The target is glutathione peroxidase from Agaricales: MFPRALYSRLPLHRPRPSSSSFVLSASFFASLFHIQPAASMSVKELVDSAIAENKIAIFSKSWCPYSKKAKALFAEEFPQVQTTIFELDERDDGSAIQEYLLKVSGQRTVPNIFVNGQHVGGSDDVRASFNQGKLAQLVNA

The starting binder is a nanobody, numbered sequentially along its chain: QVQLQESGGGLVQAGGSLRLSCAASGNTLGAWLNGWYRQAPGKEREFVAAILVSGSTRYADSVKGRFTISRDNAKNTVYLQMNSLKPEDTAVYYCASGLPLYWGQGTQVTVSS

A model of the two together, with the target as the first chain:
Amino acid sequence: MFPRALYSRLPLHRPRPSSSSFVLSASFFASLFHIQPAASMSVKELVDSAIAENKIAIFSKSWCPYSKKAKALFAEEFPQVQTTIFELDERDDGSAIQEYLLKVSGQRTVPNIFVNGQHVGGSDDVRASFNQGKLAQLVNA
Amino acid sequence: QVQLQESGGGLVQAGGSLRLSCAASGNTLGAWLNGWYRQAPGKEREFVAAILVSGSTRYADSVKGRFTISRDNAKNTVYLQMNSLKPEDTAVYYCASGLPLYWGQGTQVTVSS
């Protein structure tokens, strides 16, 4: 039981057209749920919302030892703060999310960590930010 | 609203140097200046350089060794020192903060051969 971390997937493939729009029915499922096929919600919208709406967002792969180190740091040092984890290896859009993260942050690798909307970086970067006291400042802001 | 103001652009001969500045003002709570991007005519906006919370830096391969990003947290200002400029560096340069990215107005850099 993990009261401290959410194993989060971004909402499965929801369409999210541009800011005002309308929905084009491309398939029967889109009609039933008022949802375009998963590709209609842009990766930009998914990632930007994930970072904006979560105090701690970690883009991760479930098998990655560096991702595990980063998750452990937040669980051990900030146990009262919810950590939201996006396991890219468990998502159909995982590669597209990594490409978008590369474009906006300069980092393709996992873990890719954001706290309070700010780019912390990877496993070594989060440890460095923690040792400098800067990570706590971001978490508590 | 956070407001970003870039400055320092201009016309320079190839091989020359420019220093760009980006100051943030207004409500900057939770949004820190973290990077520079550029957009050349007819191209998509591309990443140039970033400085992370820890102070670590990242650079696009095309600018490594020529460009240096730095940050003054007390002034809420980010700098991009651009040396050994090439005509390929001609673009509008934007500073950005946080995600979702907040963009400045941009500053034109034109490198003549």
């Amino acid at each position: 039981m993990f009261p401290r971390a959410l194993y989060s997937r971004l909402p499965l493939h929801r369409p999210r057209p541009s800011s005002s729009s309308f929905v084009l029915s491309a398939s029967f499922f889109a009609s039933l749920f008022h949802i375009q096929p998963a590709a209609s919600m842009s990766v930009k919208e998914l990632v930007d919302s994930a970072i904006a709406e979560n105090k701690i967002a970690i883009f991760s792969k479930s098998w990655c030892p560096y991702s595990k180190k980063a998750k452990a740091l937040f669980a051990e040092e900030f146990p009262q703060v919810q950590t939201t984890i996006f396991e890219l290896d468990e998502r159909d859009d995982g590669s597209a999310i990594q490409e978008y993260l590369l474009k906006v942050s300069g980092q393709r690798t996992v873990p890719n960590i954001f706290v309070n909307g700010q780019h912390v970086g990877g496993s070594d970067d989060v440890r460095a930010s923690f040792n400098q006291g800067k990570l706590a400042q971001l978490v508590n802001a | 609203q956070v407001q970003l103001q870039e400055s320092g652009g201009g016309l320079v001969q190839a091989g020359g140097s420019l220093r760009l500045s980006c100051a943030a003002s207004g409500n900057t709570l939770g949004a820190w200046l973290n990077g520079w991007y550029r957009q050349a005519p007819g191209k998509e906006r591309e990443f140039v350089a970033a400085i992370l919370v820890s102070g670590s830096t990242r650079y696009a391969d095309s600018v490594k060794g020529r460009f240096t990003i730095s940050r003054d947290n007390a002034k809420n200002t980010v700098y991009l020192q651009m040396n050994s400029l090439k005509p390929e560096d001609t673009a509008v340069y934007y500073c950005a903060s946080g995600l979702p990215l907040y963009w400045g107005q941009g500053t034109q850099v034109t490198v003549s051969s």

All structures and binding effects described here were predicted by computation, not measured in a laboratory.

## Mutant 1: A31V+V53P+S54G

In the starting binder, Ala31 in CDR1 only grazed target Gln118. In CDR2, Val53 rested against target Lys134 and Leu138, while the Ser54 backbone hydrogen-bonded to target Ser129 and Gln132. Introducing A31V+V53P+S54G was predicted to raise binding, and all three mutations were carried forward.

Binder Val31 still only grazed the target. Pro53 stayed against target Leu138 and made a backbone hydrogen bond to Lys134, while Gly54 kept the bond to target Gln132. Proline restricts a backbone and glycine permits unusual angles, so the pair may have suited this turn, though no mutation can be credited alone.

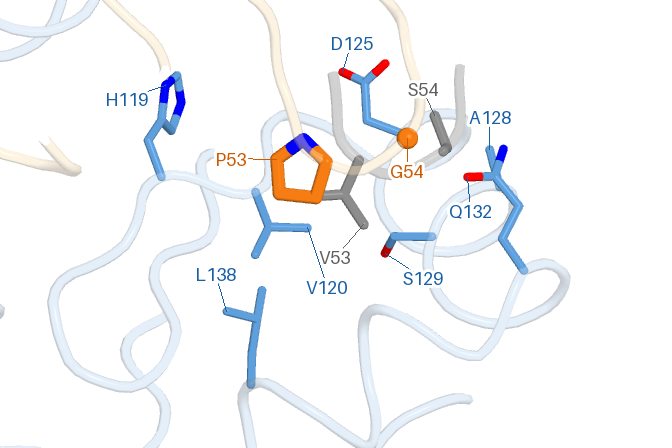
V53P and S54G near target Ser129, Gln132 and Leu138, with old side chains in gray, new ones in orange and target residues in blue. Throughout, dashed lines are the polar contacts of just the one model drawn; the text counts only contacts that most of the models share.

## Mutant 2: L52F

Binder Leu52, in CDR2, lay against target His119. The complex bearing L52F was predicted to be far looser than with the best design so far, and the mutation was dropped.

No reliable bound arrangement emerged, so there were no contacts to explain the loss. Possibly the rigid ring fitted less well than leucine's smaller, branched side chain.

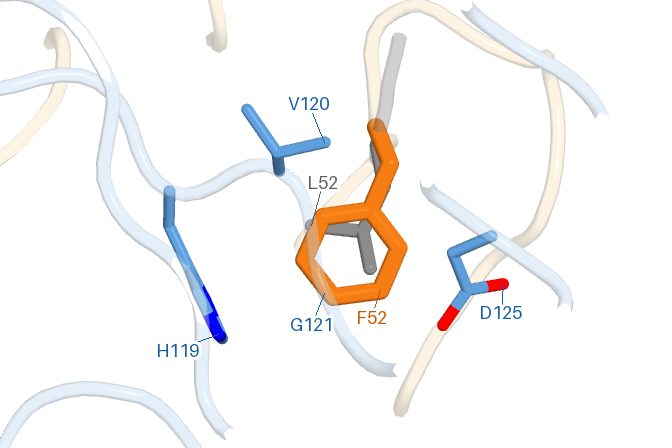
L52F beside target His119, Val120, Gly121 and Asp125.

## Mutant 3: N34L+L52F

This mutant paired the same replacement of Leu52 with a mutation of CDR1's Asn34, which only brushed target His119. The predicted change in binding for N34L+L52F was a large decrease, and neither was kept.

Again the binder could not be placed with confidence. A more hydrophobic residue at position 34 evidently did not compensate for the phenylalanine.

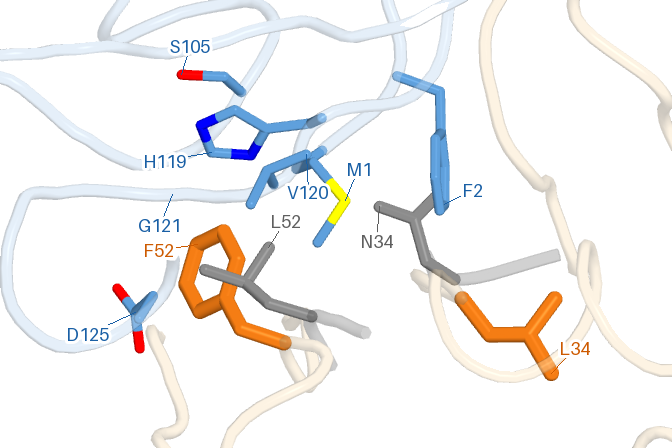
N34L and L52F with target Ser105, His119, Val120 and Asp125.

## Mutant 4: L33S+L99F

Leu33 in CDR1 had no consistent contact with the target. Leu99 in CDR3 touched target Ile51 and Val104 and shared a backbone hydrogen bond with Gly117. Computed affinity following L33S+L99F turned out higher, making this the best design so far.

The binder shifted, and its Ser33 now hydrogen-bonded to target Gln118 and the His119 backbone. Binder Phe99 kept the leucine's contacts and added target Ser105, Phe114 and His119, although binder Ser97 lost a bond to target Gln118. The gain could reflect the small polar side chain, the ring's broader packing, or both.

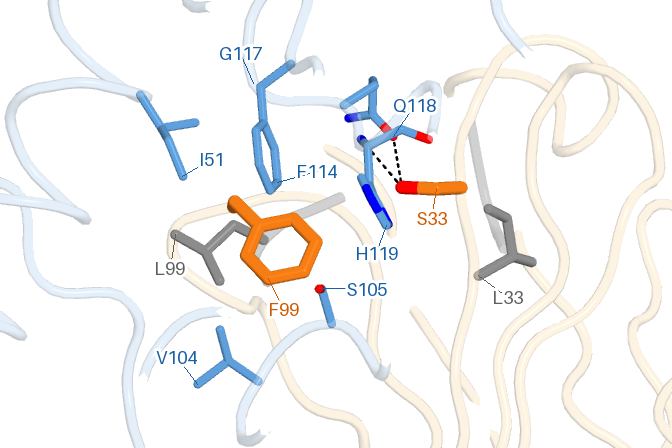
L33S and L99F among target Val104, Phe114, Gln118 and His119.

## Mutant 5: Y102R

Tyr102, in the binder's CDR3, made no lasting contact with the target. When introduced into this binder, Y102R had essentially no effect on predicted binding, and the tyrosine stayed.

The arginine found no steady partner either, which probably explains why such a different side chain mattered so little.

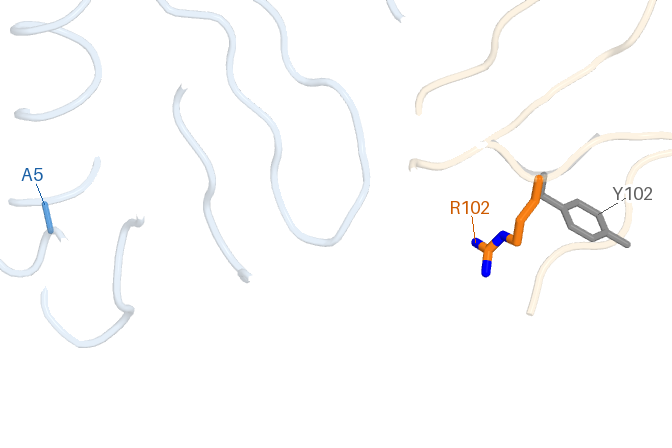
Y102R shown with target Ala5.

## Mutant 6: P53R

Binder Pro53 sat against target Leu138, with its backbone hydrogen-bonded to target Lys134. The predicted outcome of P53R for engagement of the target was a large loss, so proline was retained.

Without a trustworthy model of the complex, the reason is uncertain. Arginine would remove proline's constraint on the loop and might bring a positive charge close to target Lys134.

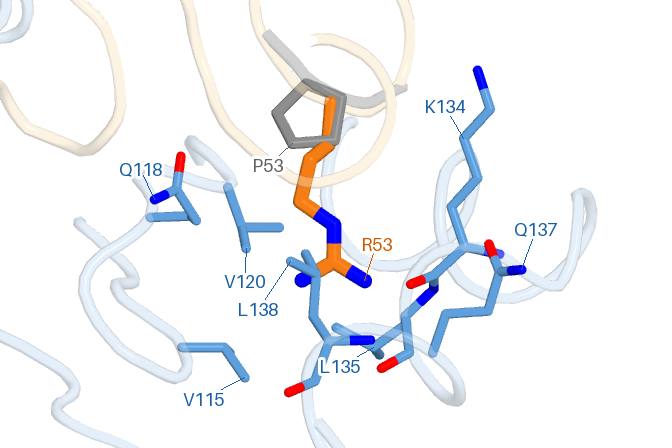
P53R laid onto the earlier design's pose, near target Val120, Lys134 and Leu138.

## Mutant 7: W32Q+L52F+L101I

These mutations spanned all three binding loops. Trp32 leaned on target Gln118 and Leu52 on target His119, while Leu101 had no regular partner. Introducing W32Q+L52F+L101I was predicted to lower binding sharply, and the set was discarded.

The binder moved, with its Phe52 reaching target His119, Gly121 and Asp125 and its Ile101 meeting target Gly117 and Gln118. However, binder Gln32 only skimmed the surface, Ser33 lost its bonds to target Gln118, and Pro53 lost its bond to target Lys134. The added contacts apparently could not repay those losses.

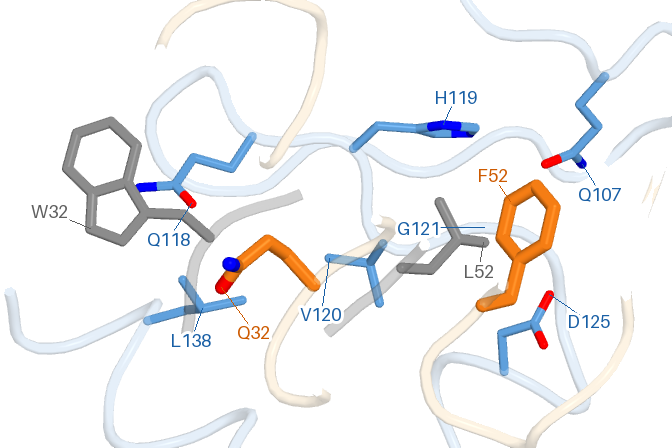
W32Q and L52F near target Gln118, His119, Asp125 and Leu138.

## Mutant 8: L52F

Binder Leu52, still against target His119, was again replaced alone, now in the design carrying Ser33 and Phe99. The complex bearing L52F was expected to be much looser than with the best design so far, and leucine stayed.

This time the ring could be placed, against target His119, Val120 and Gly121. Meanwhile binder Ser33 lost its hydrogen bonds to target Gln118, and binder Arg58 lost its bond to target Gln107. This suggests that making room for the ring disturbed polar contacts elsewhere.

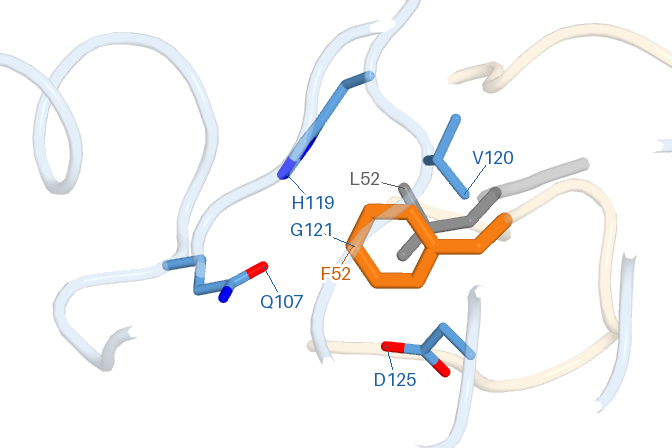
L52F with target Gln107, His119, Val120 and Gly121.

## Mutant 9: P100L

Pro100 in the binder's CDR3 touched target Ala52. The modelled change in binding for P100L was an increase, and the mutation was carried forward.

Leu100 settled against target Val104. Binder Tyr37 gave up its packing there, and binder Phe99 lost its contact with target Ile51 and its backbone bond to Gly117. A longer hydrophobic side chain or a freer backbone may have outweighed these losses, but the contacts alone do not explain the gain.

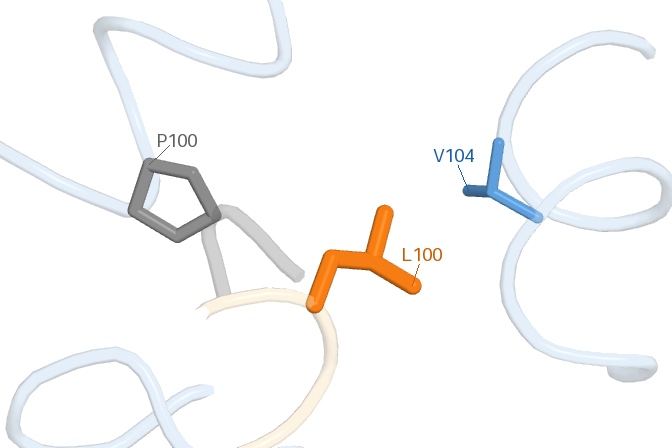
P100L beside target Val104, with the old binder laid onto the new pose.

## Mutant 10: L52R

Here binder Leu52, the neighbor of target His119, became a long, charged residue. Predicted affinity following L52R turned out lower, and the mutation was not kept.

Arg52 formed a salt bridge with target Asp125 and a hydrogen bond to Gln107, but binder Arg58 lost those very interactions. The new arginine seems merely to have taken over its neighbor's partners while sacrificing leucine's packing against target His119.

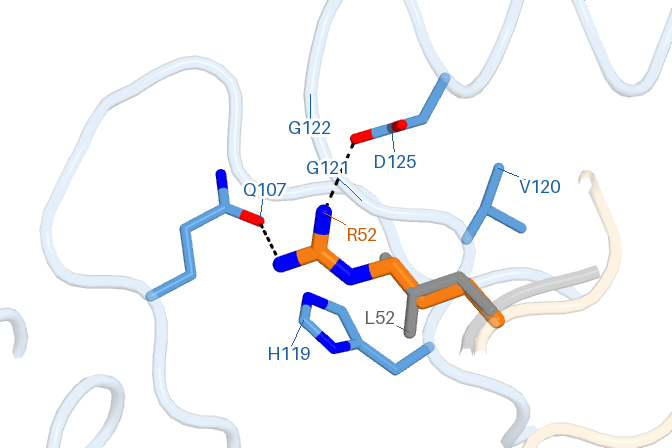
L52R near target Gln107, His119, Gly121 and Asp125.

## Mutant 11: G54T+R58S

In CDR2, the Gly54 backbone bonded to target Gln132. Arg58 lay along target Gly106 and Gln107, hydrogen-bonding to the latter and forming a salt bridge with Asp125. When introduced into this binder, G54T+R58S severely impaired predicted binding, and both were dropped.

The binder shifted, with its Thr54 bonding to target Asp125 and its Ser58 to the target's Gly106 backbone. The salt bridge disappeared, as did CDR1 backbone bonds to target Gln118 and Lys134. Neutral hydroxyls were perhaps poor substitutes for arginine's charge, though losing glycine may also have mattered.

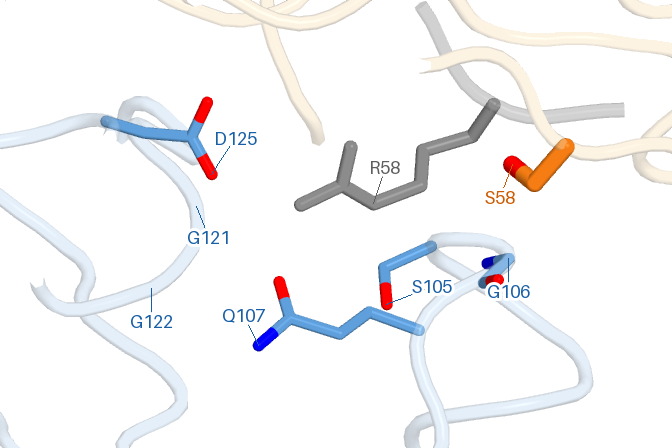
R58S near target Gly106, Gln107 and Asp125.

## Mutant 12: V31F+L52S+P53D

By now binder Val31 contacted target Gln137 and Leu138, while Leu52 met target His119 and Pro53 met target Leu138. The computed outcome of V31F+L52S+P53D was a large loss of binding, and none was retained.

Binder Phe31 held only target Gln137, and Ser52 scarcely reached the surface. Binder Asp53 gained a hydrogen bond to target Ser129 but no longer covered Leu138. Reduced packing around target His119 and Leu138 is a plausible cause.

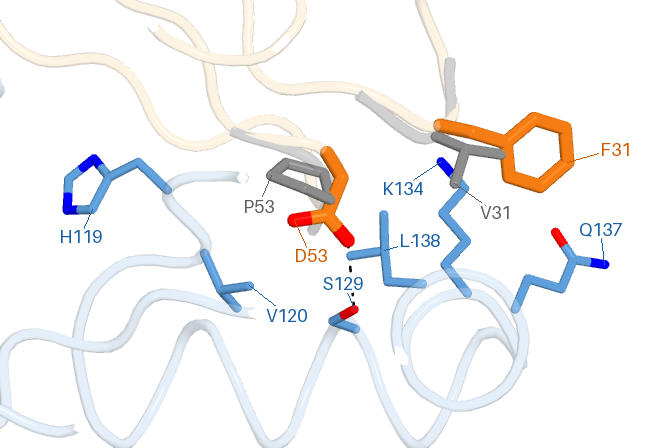
V31F and P53D near target Ser129, Lys134, Gln137 and Leu138.

## Mutant 13: S33A+G54K+F99T

Binder Ser33 bonded to target Gln118 and His119, Gly54 bonded to target Gln132, and Phe99 covered target Val104, Ser105, Phe114 and His119. Introducing S33A+G54K+F99T was predicted to weaken binding greatly, so the best design so far stood.

No dependable placement was found. Removing a hydroxyl, replacing a flexible glycine and giving up an aromatic ring could each have contributed.

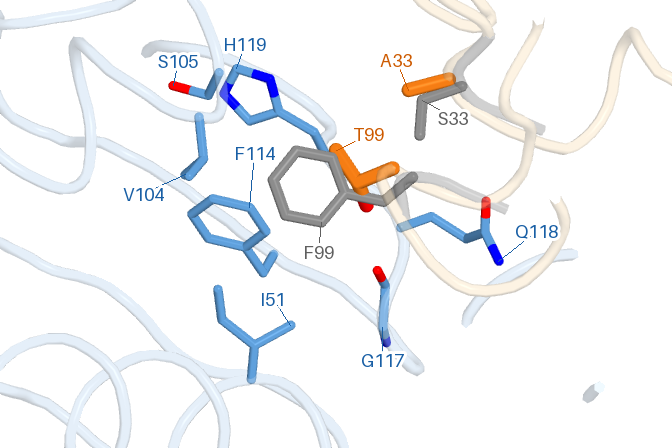
S33A and F99T laid onto the earlier design's pose, near target Val104, Phe114, Gln118 and His119.

## Mutant 14: W32L+R58I+F99L

Three large binder residues became smaller aliphatic ones: Trp32 against target Gln118, Arg58 paired with target Asp125, and Phe99 on the patch around target Phe114. The complex bearing W32L+R58I+F99L was predicted to be far looser than with the best design so far, and the mutant was set aside.

Its bound geometry remained uncertain. Isoleucine cannot form a salt bridge and leucines offer less surface than these rings, but the effects could not be separated.

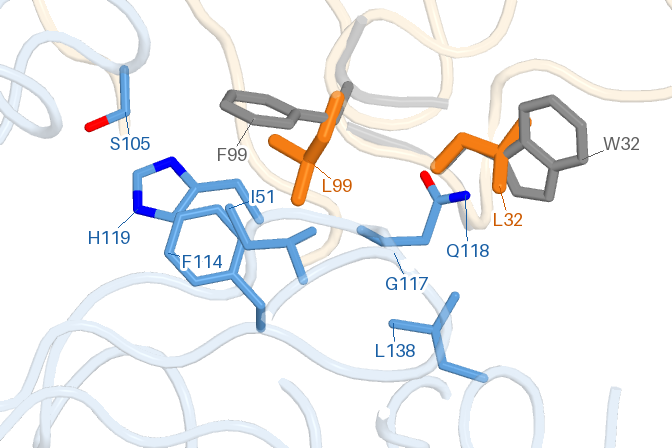
W32L and F99L laid onto the earlier design's pose, near target Phe114, Gln118 and His119.

## Mutant 15: G30A+G54S

Binder Gly30 and Gly54 made backbone hydrogen bonds to target Lys134 and Gln132, respectively. The predicted change in binding for G30A+G54S was negligible, and both glycines stayed.

Both bonds survived, and binder Ser54 added others to target Asp125 and Ser129 without evident benefit. Exposed hydrogen bonds often gain little because they replace bonds to water. Glycine therefore appears not to be essential at either position.

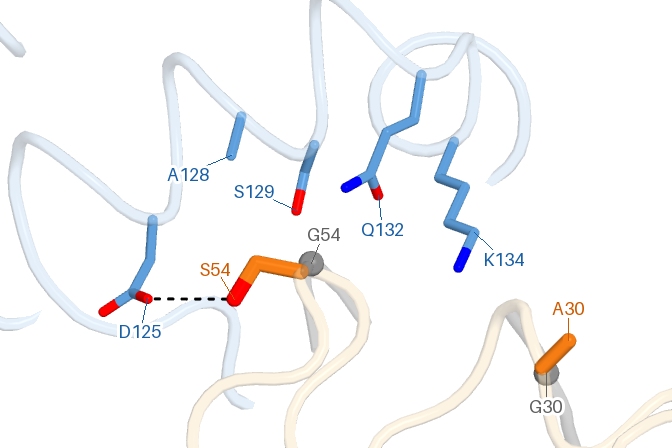
G30A and G54S near target Asp125, Ser129, Gln132 and Lys134.

## What this target wants from a binder

The best design overall was mutant 9, which carried A31V+L33S+V53P+S54G+L99F+P100L. It had a confidently modelled interface and was predicted to bind far better than the starting nanobody.

Its sequence is: QVQLQESGGGLVQAGGSLRLSCAASGNTLGVWSNGWYRQAPGKEREFVAAILPGGSTRYADSVKGRFTISRDNAKNTVYLQMNSLKPEDTAVYYCASGFLLYWGQGTQVTVSS

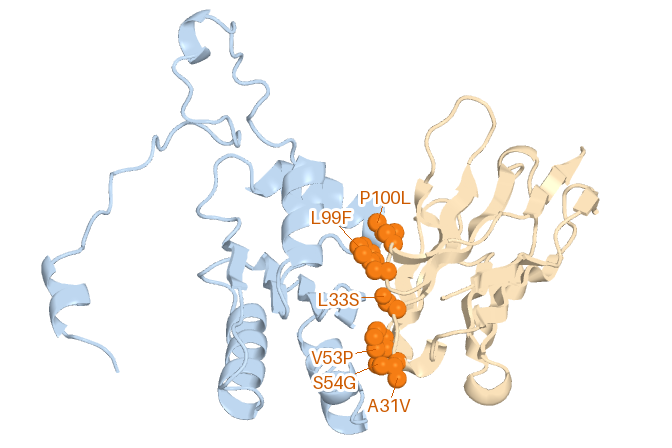
The whole final complex, with the target in pale blue, the binder in pale orange and side chains that differ from the start as orange spheres.

The predictions favor a binder that surrounds the target strand bearing Gln118 and His119, using an aromatic Trp32, a small polar Ser33 and a medium-sized hydrophobic Leu52. On one side, they favor aromatic Phe99 and aliphatic Leu100 against target Val104, supported nearby by framework Tyr37 and Phe47 and by a salt bridge from Glu44 to target Lys103. On the other, compact nonpolar Val31 and Pro53 cover target Leu138, followed by a small glycine or serine at binder position 54. A positive Arg58 supplies the partner for target Asp125 and Gln107. The preferences at binder positions 52, 53 and 100 rest on single mutations, whereas the others are inferred from combined mutations or contacts alone.

The predictions argue against phenylalanine or arginine at binder position 52, arginine at 53, and combinations that strip away Trp32, Arg58 or Phe99. They also disfavor new contacts that come at the expense of the hydrogen bonds and salt bridge made by binder Ser33 and Arg58.